Engineer: The binder covers the end of a helix, the following loop and a strand on its target, a stress-response A/B barrel domain-containing protein from sordariomyceta.

The target sequence is MASKIVRITMFKLPLKEDQQKLLGFYKTLSETATKGGKPYILSLAAGPAYEDVRSQGFTLVARSEFKDMEDMKYYDDGCEAHAELKKGAKTLGVEGVMTVYYTPEVVKG

The starting minibinder, 68 residues long, is QWEPVRFPSLPRIVIMRDRERGVYALAWRDENGELQVARARVQDPNASEAEVEATIRRAVRAAELLNQ

Structure prediction before any mutation:
Amino acid sequence: MASKIVRITMFKLPLKEDQQKLLGFYKTLSETATKGGKPYILSLAAGPAYEDVRSQGFTLVARSEFKDMEDMKYYDDGCEAHAELKKGAKTLGVEGVMTVYYTPEVVKG
Amino acid sequence: QWEPVRFPSLPRIVIMRDRERGVYALAWRDENGELQVARARVQDPNASEAEVEATIRRAVRAAELLNQ
Repeated sequence: MASKIVRITMFKLPLKEDQQKLLGFYKTLSETATKGGKPYILSLAAGPAYEDVRSQGFTLVARSEFKDMEDMKYYDDGCEAHAELKKGAKTLGVEGVMTVYYTPEVVKG
Repeated sequence: QWEPVRFPSLPRIVIMRDRERGVYALAWRDENGELQVARARVQDPNASEAEVEATIRRAVRAAELLNQ
């Protein structure tokens, strides 16, 4: 069995209106993303960060989950819905992006 | 409302400014020759040229990271 991949992307978006626009793009992504005509993103959740000095300017977080590395790489390189989100995000005042992806080794719940 | 703006340190980026909204529309060609676009927002109307340039550089880098 291939190992599940969790992906976290965080954005520095200072303007709340831009944060809401990006959340709208993630809603569209969640409704339209397919691989071979079928949904392939196992889960997706996105939302604004609460204010905290430790957040270091990151204001919006998206978490996605894929069944394996192949699907995560498809999200990067082949998914038209994700390409549309990337185009939309560039029209906003994004001042930083951090992306990590990993297989959970400690799980509770 | 869009006017051209020149930053000598950013010769490969075409920059148009909407002064009223504090928005900089950016266009450049990446290493593959493909057209890239982005927007930078500068909320402080009194921001220095250096502060504006730094914001533009962050927007360009963010756009490049989003392409990955």

How do they meet?

Analyst: All structures and binding effects here are computed, not measured. On the binder's third strand, Arg39 makes a backbone hydrogen bond with target Lys90, and Arg41 forms a salt bridge with target Asp18. On its helix, Arg58 pairs with target Glu95, while Ala62, Leu65 and Leu66 cover target Val94 and Val97.

Engineer: Each trial makes replacements in the best design so far and is compared with it. What does Q36D+N67D do?

Analyst: It is predicted to improve binding, and both replacements stay. Binder Gln36 only grazes target Lys90, and Asn67 hydrogen-bonds to it. Both aspartates form salt bridges with that lysine, which probably outweighs binder Leu66 losing contact with it.

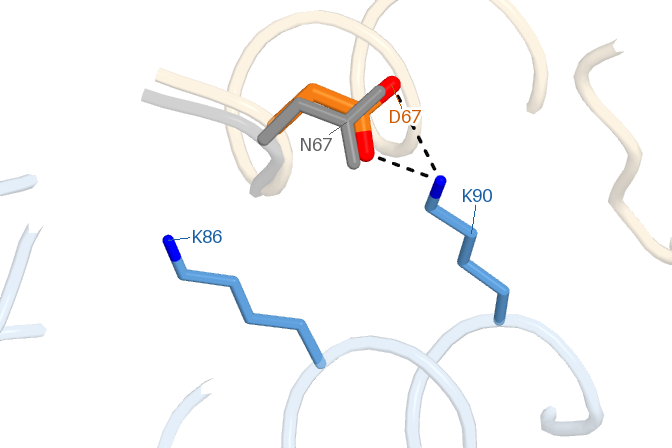
N67D is shown near target Lys86 and Lys90, with the old side chain gray, the new one orange and target residues blue. Dashes in these pictures mark polar contacts in a single prediction; the text counts only contacts that most of the models share.

Engineer: What about L66K+D67E?

Analyst: The predicted effect is strongly negative, with no reliable binding pose. Binder Leu66 rests on target Phe11 and Val97, a greasy patch likely to resist lysine. Glu67 keeps the charge, but its extra length could also matter.

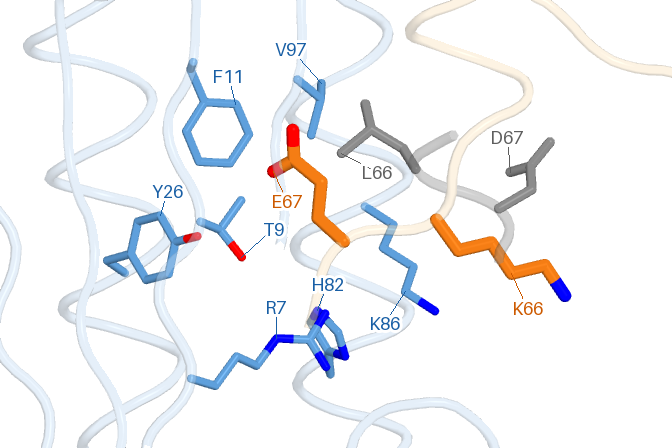
L66K+D67E is overlaid on the earlier pose near target Phe11, Lys86 and Val97.

Engineer: And A59W+A63E+L66E?

Analyst: This is predicted to bind far worse, and its placement is uncertain. Position 66 again takes a charge, while the binder's small Ala59, near target Val94, and Ala63, against Lys90, both grow. Crowding or a buried charge could be responsible.

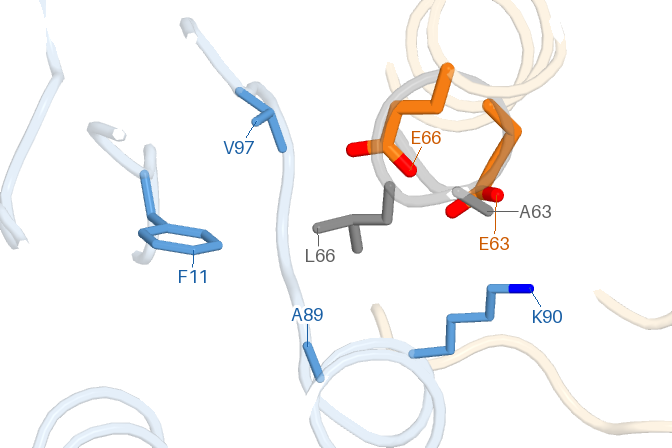
L66E and A63E are overlaid on the earlier pose near target Phe11, Lys90 and Val97.

Engineer: How does A38M+A63K fare?

Analyst: It is predicted to weaken binding greatly, leaving no dependable pose. Both binder alanines lie beside target Lys90. Longer side chains may not fit, and Lys63 would bring like charges together.

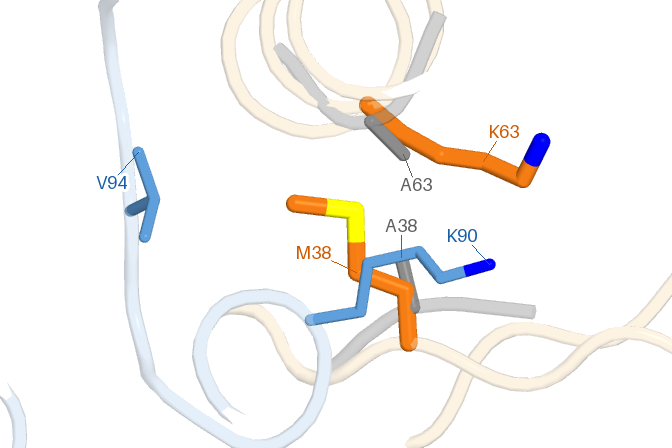
A63K and A38M are shown near target Lys90 and Val94.

Engineer: What happens with D36F+A59G?

Analyst: The pair is predicted to impair binding severely. Binder Phe36 merely brushes target Lys90, giving up the salt bridge. Gly59 grazes target Val94 as alanine does, though glycine may loosen the helix.

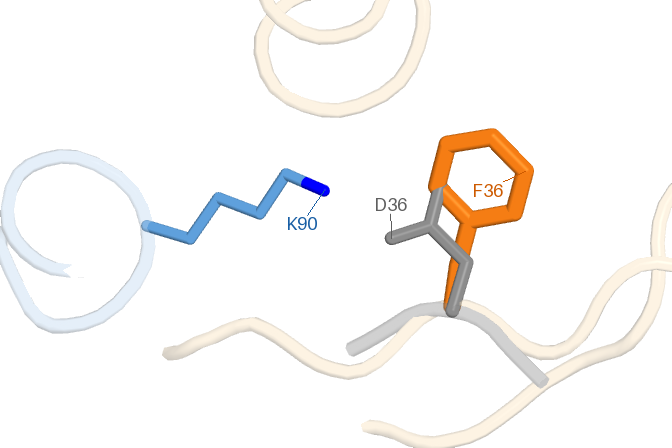
D36F is shown beside target Lys90.

Engineer: And R41F+D67Y?

Analyst: The predicted effect is heavily negative, and no clear pose emerges. Aromatic rings cannot reproduce either salt bridge, binder Arg41 to target Asp18 or binder Asp67 to target Lys90, which may explain it.

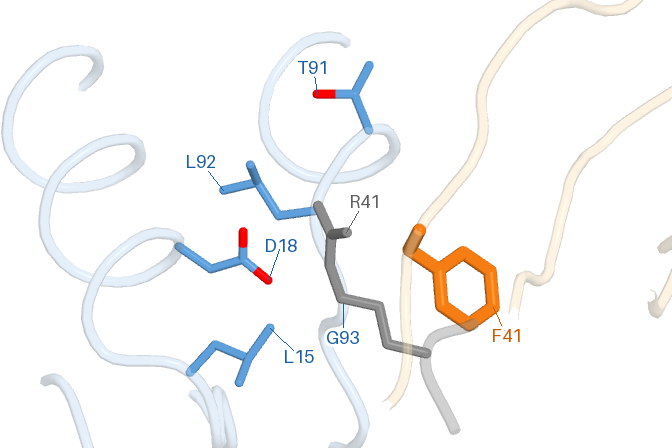
R41F is overlaid on the earlier pose near target Leu15, Asp18 and Gly93.

Engineer: What of A63L+L66R+Q68R?

Analyst: It is predicted to bind much worse, without a settled pose. Binder position 63 grows against target Lys90, and arginine displaces the leucine on Phe11 and Val97. Gln68 has little contact to lose, but added positive charge may suit target Lys86 and Lys90 poorly.

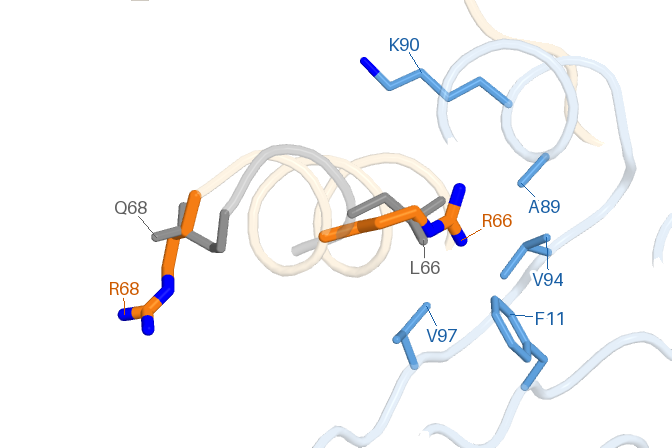
L66R and Q68R are overlaid on the earlier pose near target Phe11, Lys90 and Val97.

Engineer: What does R39T+Q43R+D67S do?

Analyst: It is predicted to strengthen binding and becomes the best design so far. Binder Thr39, a good strand former, keeps the backbone pairing with target Lys90, adds a hydrogen bond to that backbone, and touches Leu92 as well as Thr91. Binder Arg43 still lies on target Leu15. Ser67 trades the Lys90 salt bridge for a hydrogen bond, and binder Val37 and Leu66 now contact that lysine. No single replacement can take the credit.

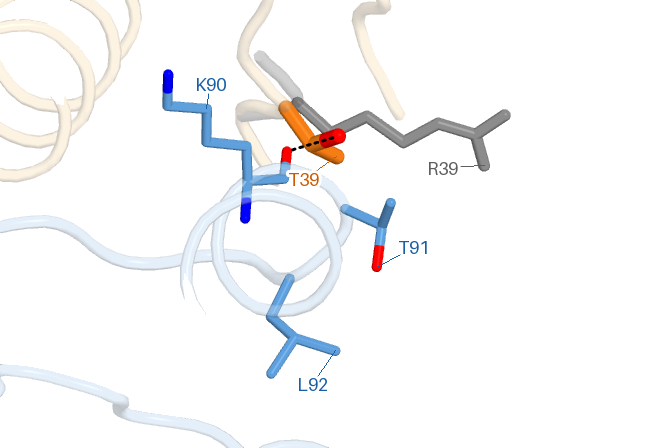
R39T is shown beside target Lys90, Thr91 and Leu92.

Engineer: And V37E+A59V+L66I?

Analyst: The predicted effect is positive, so all three carry forward. Binder Ile66 leaves target Phe11 but adds Lys86 and Val94 to Lys90 and Val97. Binder Val59 reaches target Gly93, while Glu37 largely gives up valine's contact with Lys90. Thr39 loses its extra hydrogen bond but gains a backbone one with Gly93, and Arg41 leaves target Leu15 and Gly93. Closer packing along the target's loop may explain the gain.

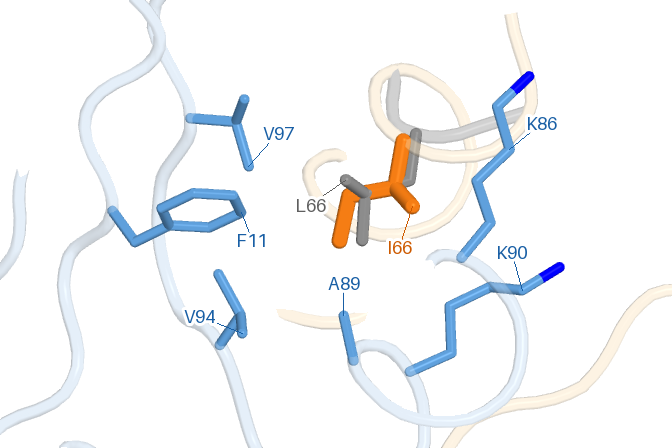
L66I is shown among target Phe11, Lys86, Lys90, Val94 and Val97.

Engineer: How about D36M+R58Q+Q68R?

Analyst: This is predicted to bind worse. Two salt bridges disappear, binder Asp36 to target Lys90 and binder Arg58 to target Glu95, a likely cause. Arg68 keeps the backbone hydrogen bond that Gln68 now makes to target Lys86.

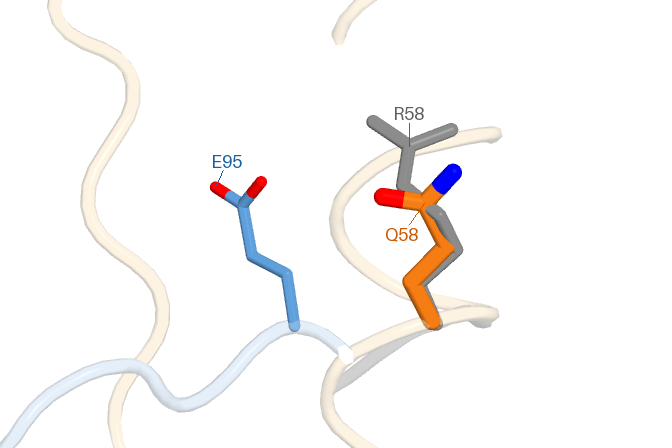
R58Q is shown beside target Glu95.

Engineer: And T39L+A47V+A62E?

Analyst: It is predicted to impair binding sharply, with no trustworthy pose. Binder Ala62 fits against target Val94, Glu95 and Gly96, where glutamate could bring crowding and repulsion. Leu39 might disturb the strand pairing, while Ala47 has no consistent target contact.

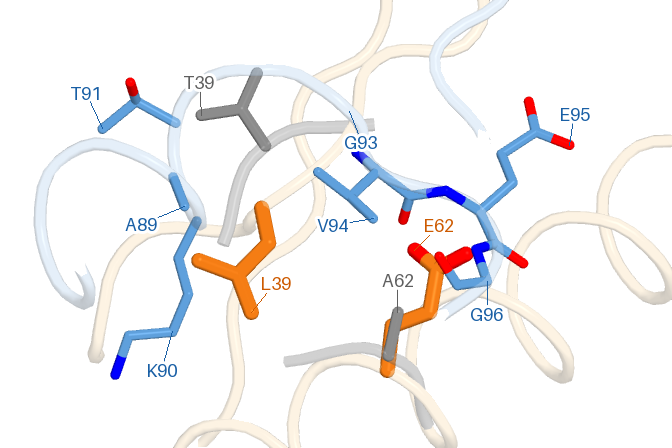
A62E and T39L are overlaid on the earlier pose near target Lys90, Gly93 and Glu95.

Engineer: What follows from E37D+L65A+Q68E?

Analyst: A large negative effect is predicted. Binder Asp37 gains a salt bridge with target Lys87, but Ala65 loses leucine's contact with Val97 and Glu68 loses the bond to Lys86. Binder Thr39 also loses both backbone hydrogen bonds. One new charge pair apparently cannot compensate.

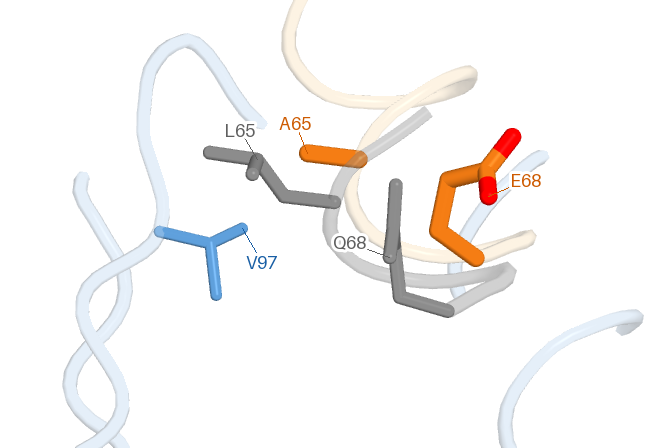
Q68E and L65A are shown with target Val97.

Engineer: And T39G+R41Y+A62D?

Analyst: These are predicted to weaken binding greatly, and the pose is unresolved. Glycine may make the binder's pairing strand too flexible. Tyr41 cannot replace arginine's salt bridge to target Asp18, and Asp62 would put an acid beside target Glu95.

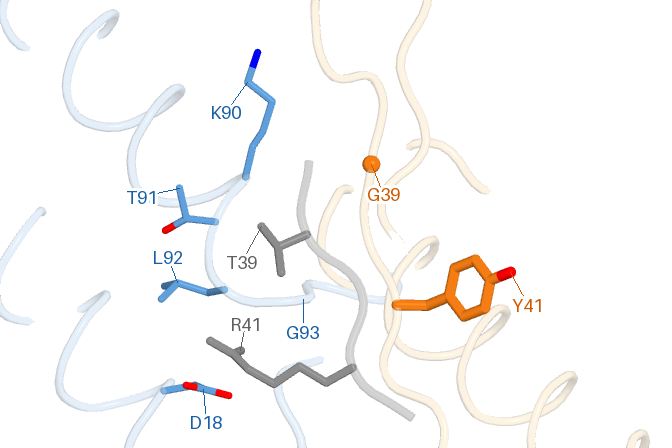
R41Y and T39G are overlaid on the earlier pose near target Asp18, Lys90 and Leu92.

Engineer: What about R41I+A63P+S67V?

Analyst: The variant is predicted to bind far worse and has no convincing pose. Binder side chains 41 and 67 can no longer bond to target Asp18, the Leu92 backbone or Lys90. Proline at 63 probably distorts the helix too.

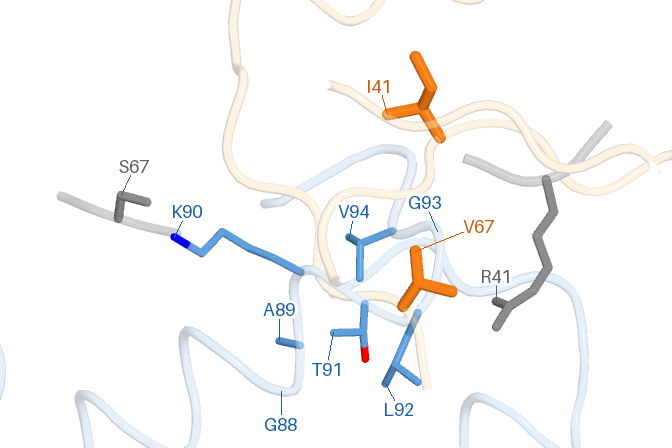
R41I and S67V are overlaid on the earlier pose near target Lys90, Leu92 and Gly93.

Engineer: How does E37Q+R58L+S67A compare?

Analyst: Its predicted effect is negative. Binder Leu58 touches target Glu95 without a salt bridge, Ala67 drops the hydrogen bond to Lys90, and Gln68 loses its bond to Lys86. Position 37 stays marginal, so the lost polar contacts seem the likelier cause.

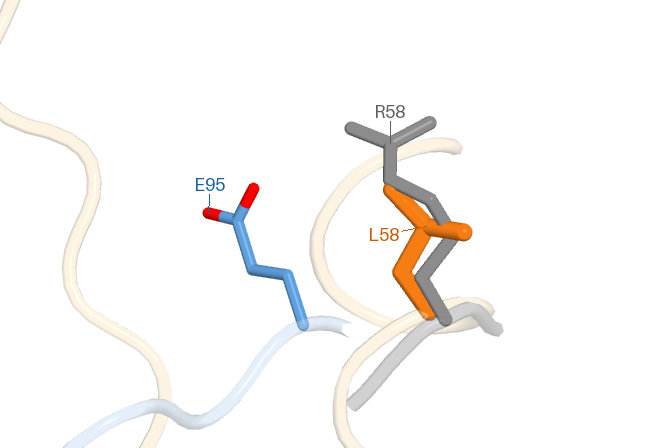
R58L is shown beside target Glu95.

Engineer: And E37I+R58H+I66V?

Analyst: It is predicted to impair binding severely. Binder His58 also lacks the salt bridge to target Glu95, and Ile37 hardly meets Lys90. Val66, one carbon shorter than isoleucine, loses target Val94 and Val97, which may deepen the loss.

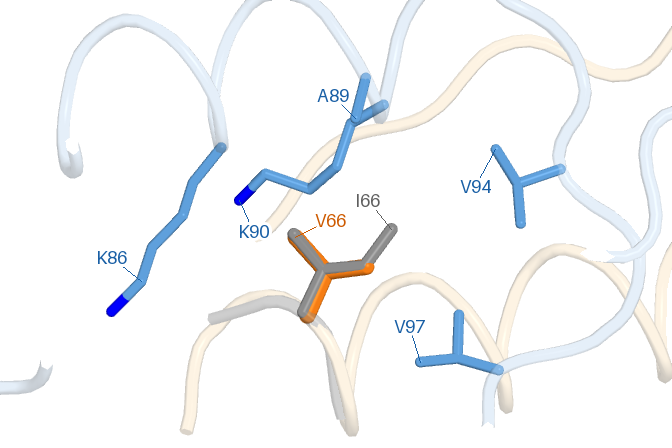
I66V is shown near target Lys86, Lys90, Val94 and Val97.

Engineer: What does R41Q+R43F+I66K do?

Analyst: It is predicted to bind much worse, with no reliable placement. Binder Gln41 lacks the charge to pair with target Asp18, and Lys66 would sit among target valines and lysines. The effect of Phe43, where arginine touches target Leu15, cannot be separated.

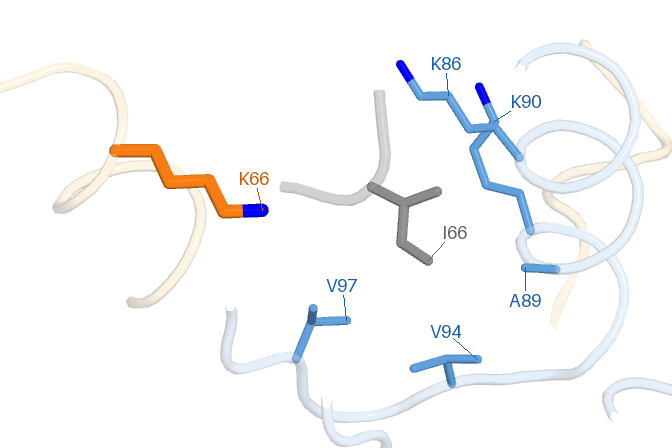
I66K is overlaid on the earlier pose near target Lys86, Lys90, Val94 and Val97.

Engineer: Which design is best overall?

Analyst: The one carrying Q36D+V37E+R39T+Q43R+A59V+L66I+D67S, with Ser67 standing where the start has asparagine. It is predicted to bind far better than the start, with a confidently modelled interface.

Its sequence is QWEPVRFPSLPRIVIMRDRERGVYALAWRDENGELDEATARVRDPNASEAEVEATIRRVVRAAELISQ

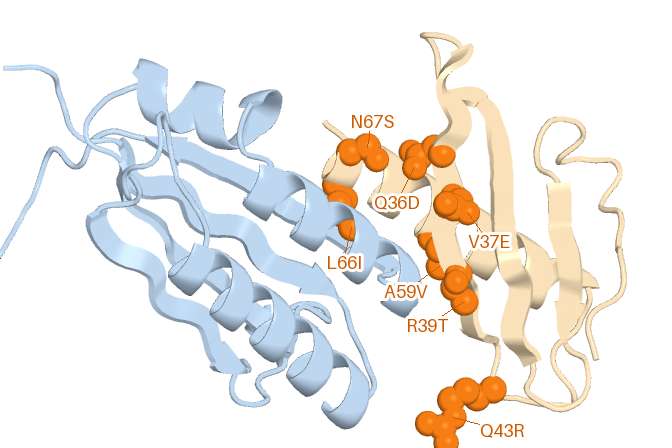
The final complex has the target pale blue, the binder pale orange and side chains that differ from the start as orange spheres.

Engineer: What does this target want from a binder?

Analyst: The predictions favor surrounding target Lys90 with binder Asp36, small alanines at 38 and 63, and a hydrogen-bonding residue such as Ser67. They favor Thr39 on a strand paired with the backbone of target Lys90 and Gly93, and arginines at binder 41 and 58 for target Asp18 and Glu95. The target's Val94 and Val97 suit nonpolar cover from binder Ala62, Leu65 and Ile66, with Val59 on Gly93.

They disfavor charge at binder 62 or 66, bulk at 63, shortening 65 or 66, and giving up the salt bridges at 36, 41 or 58. Since every trial combines replacements, each preference remains an inference.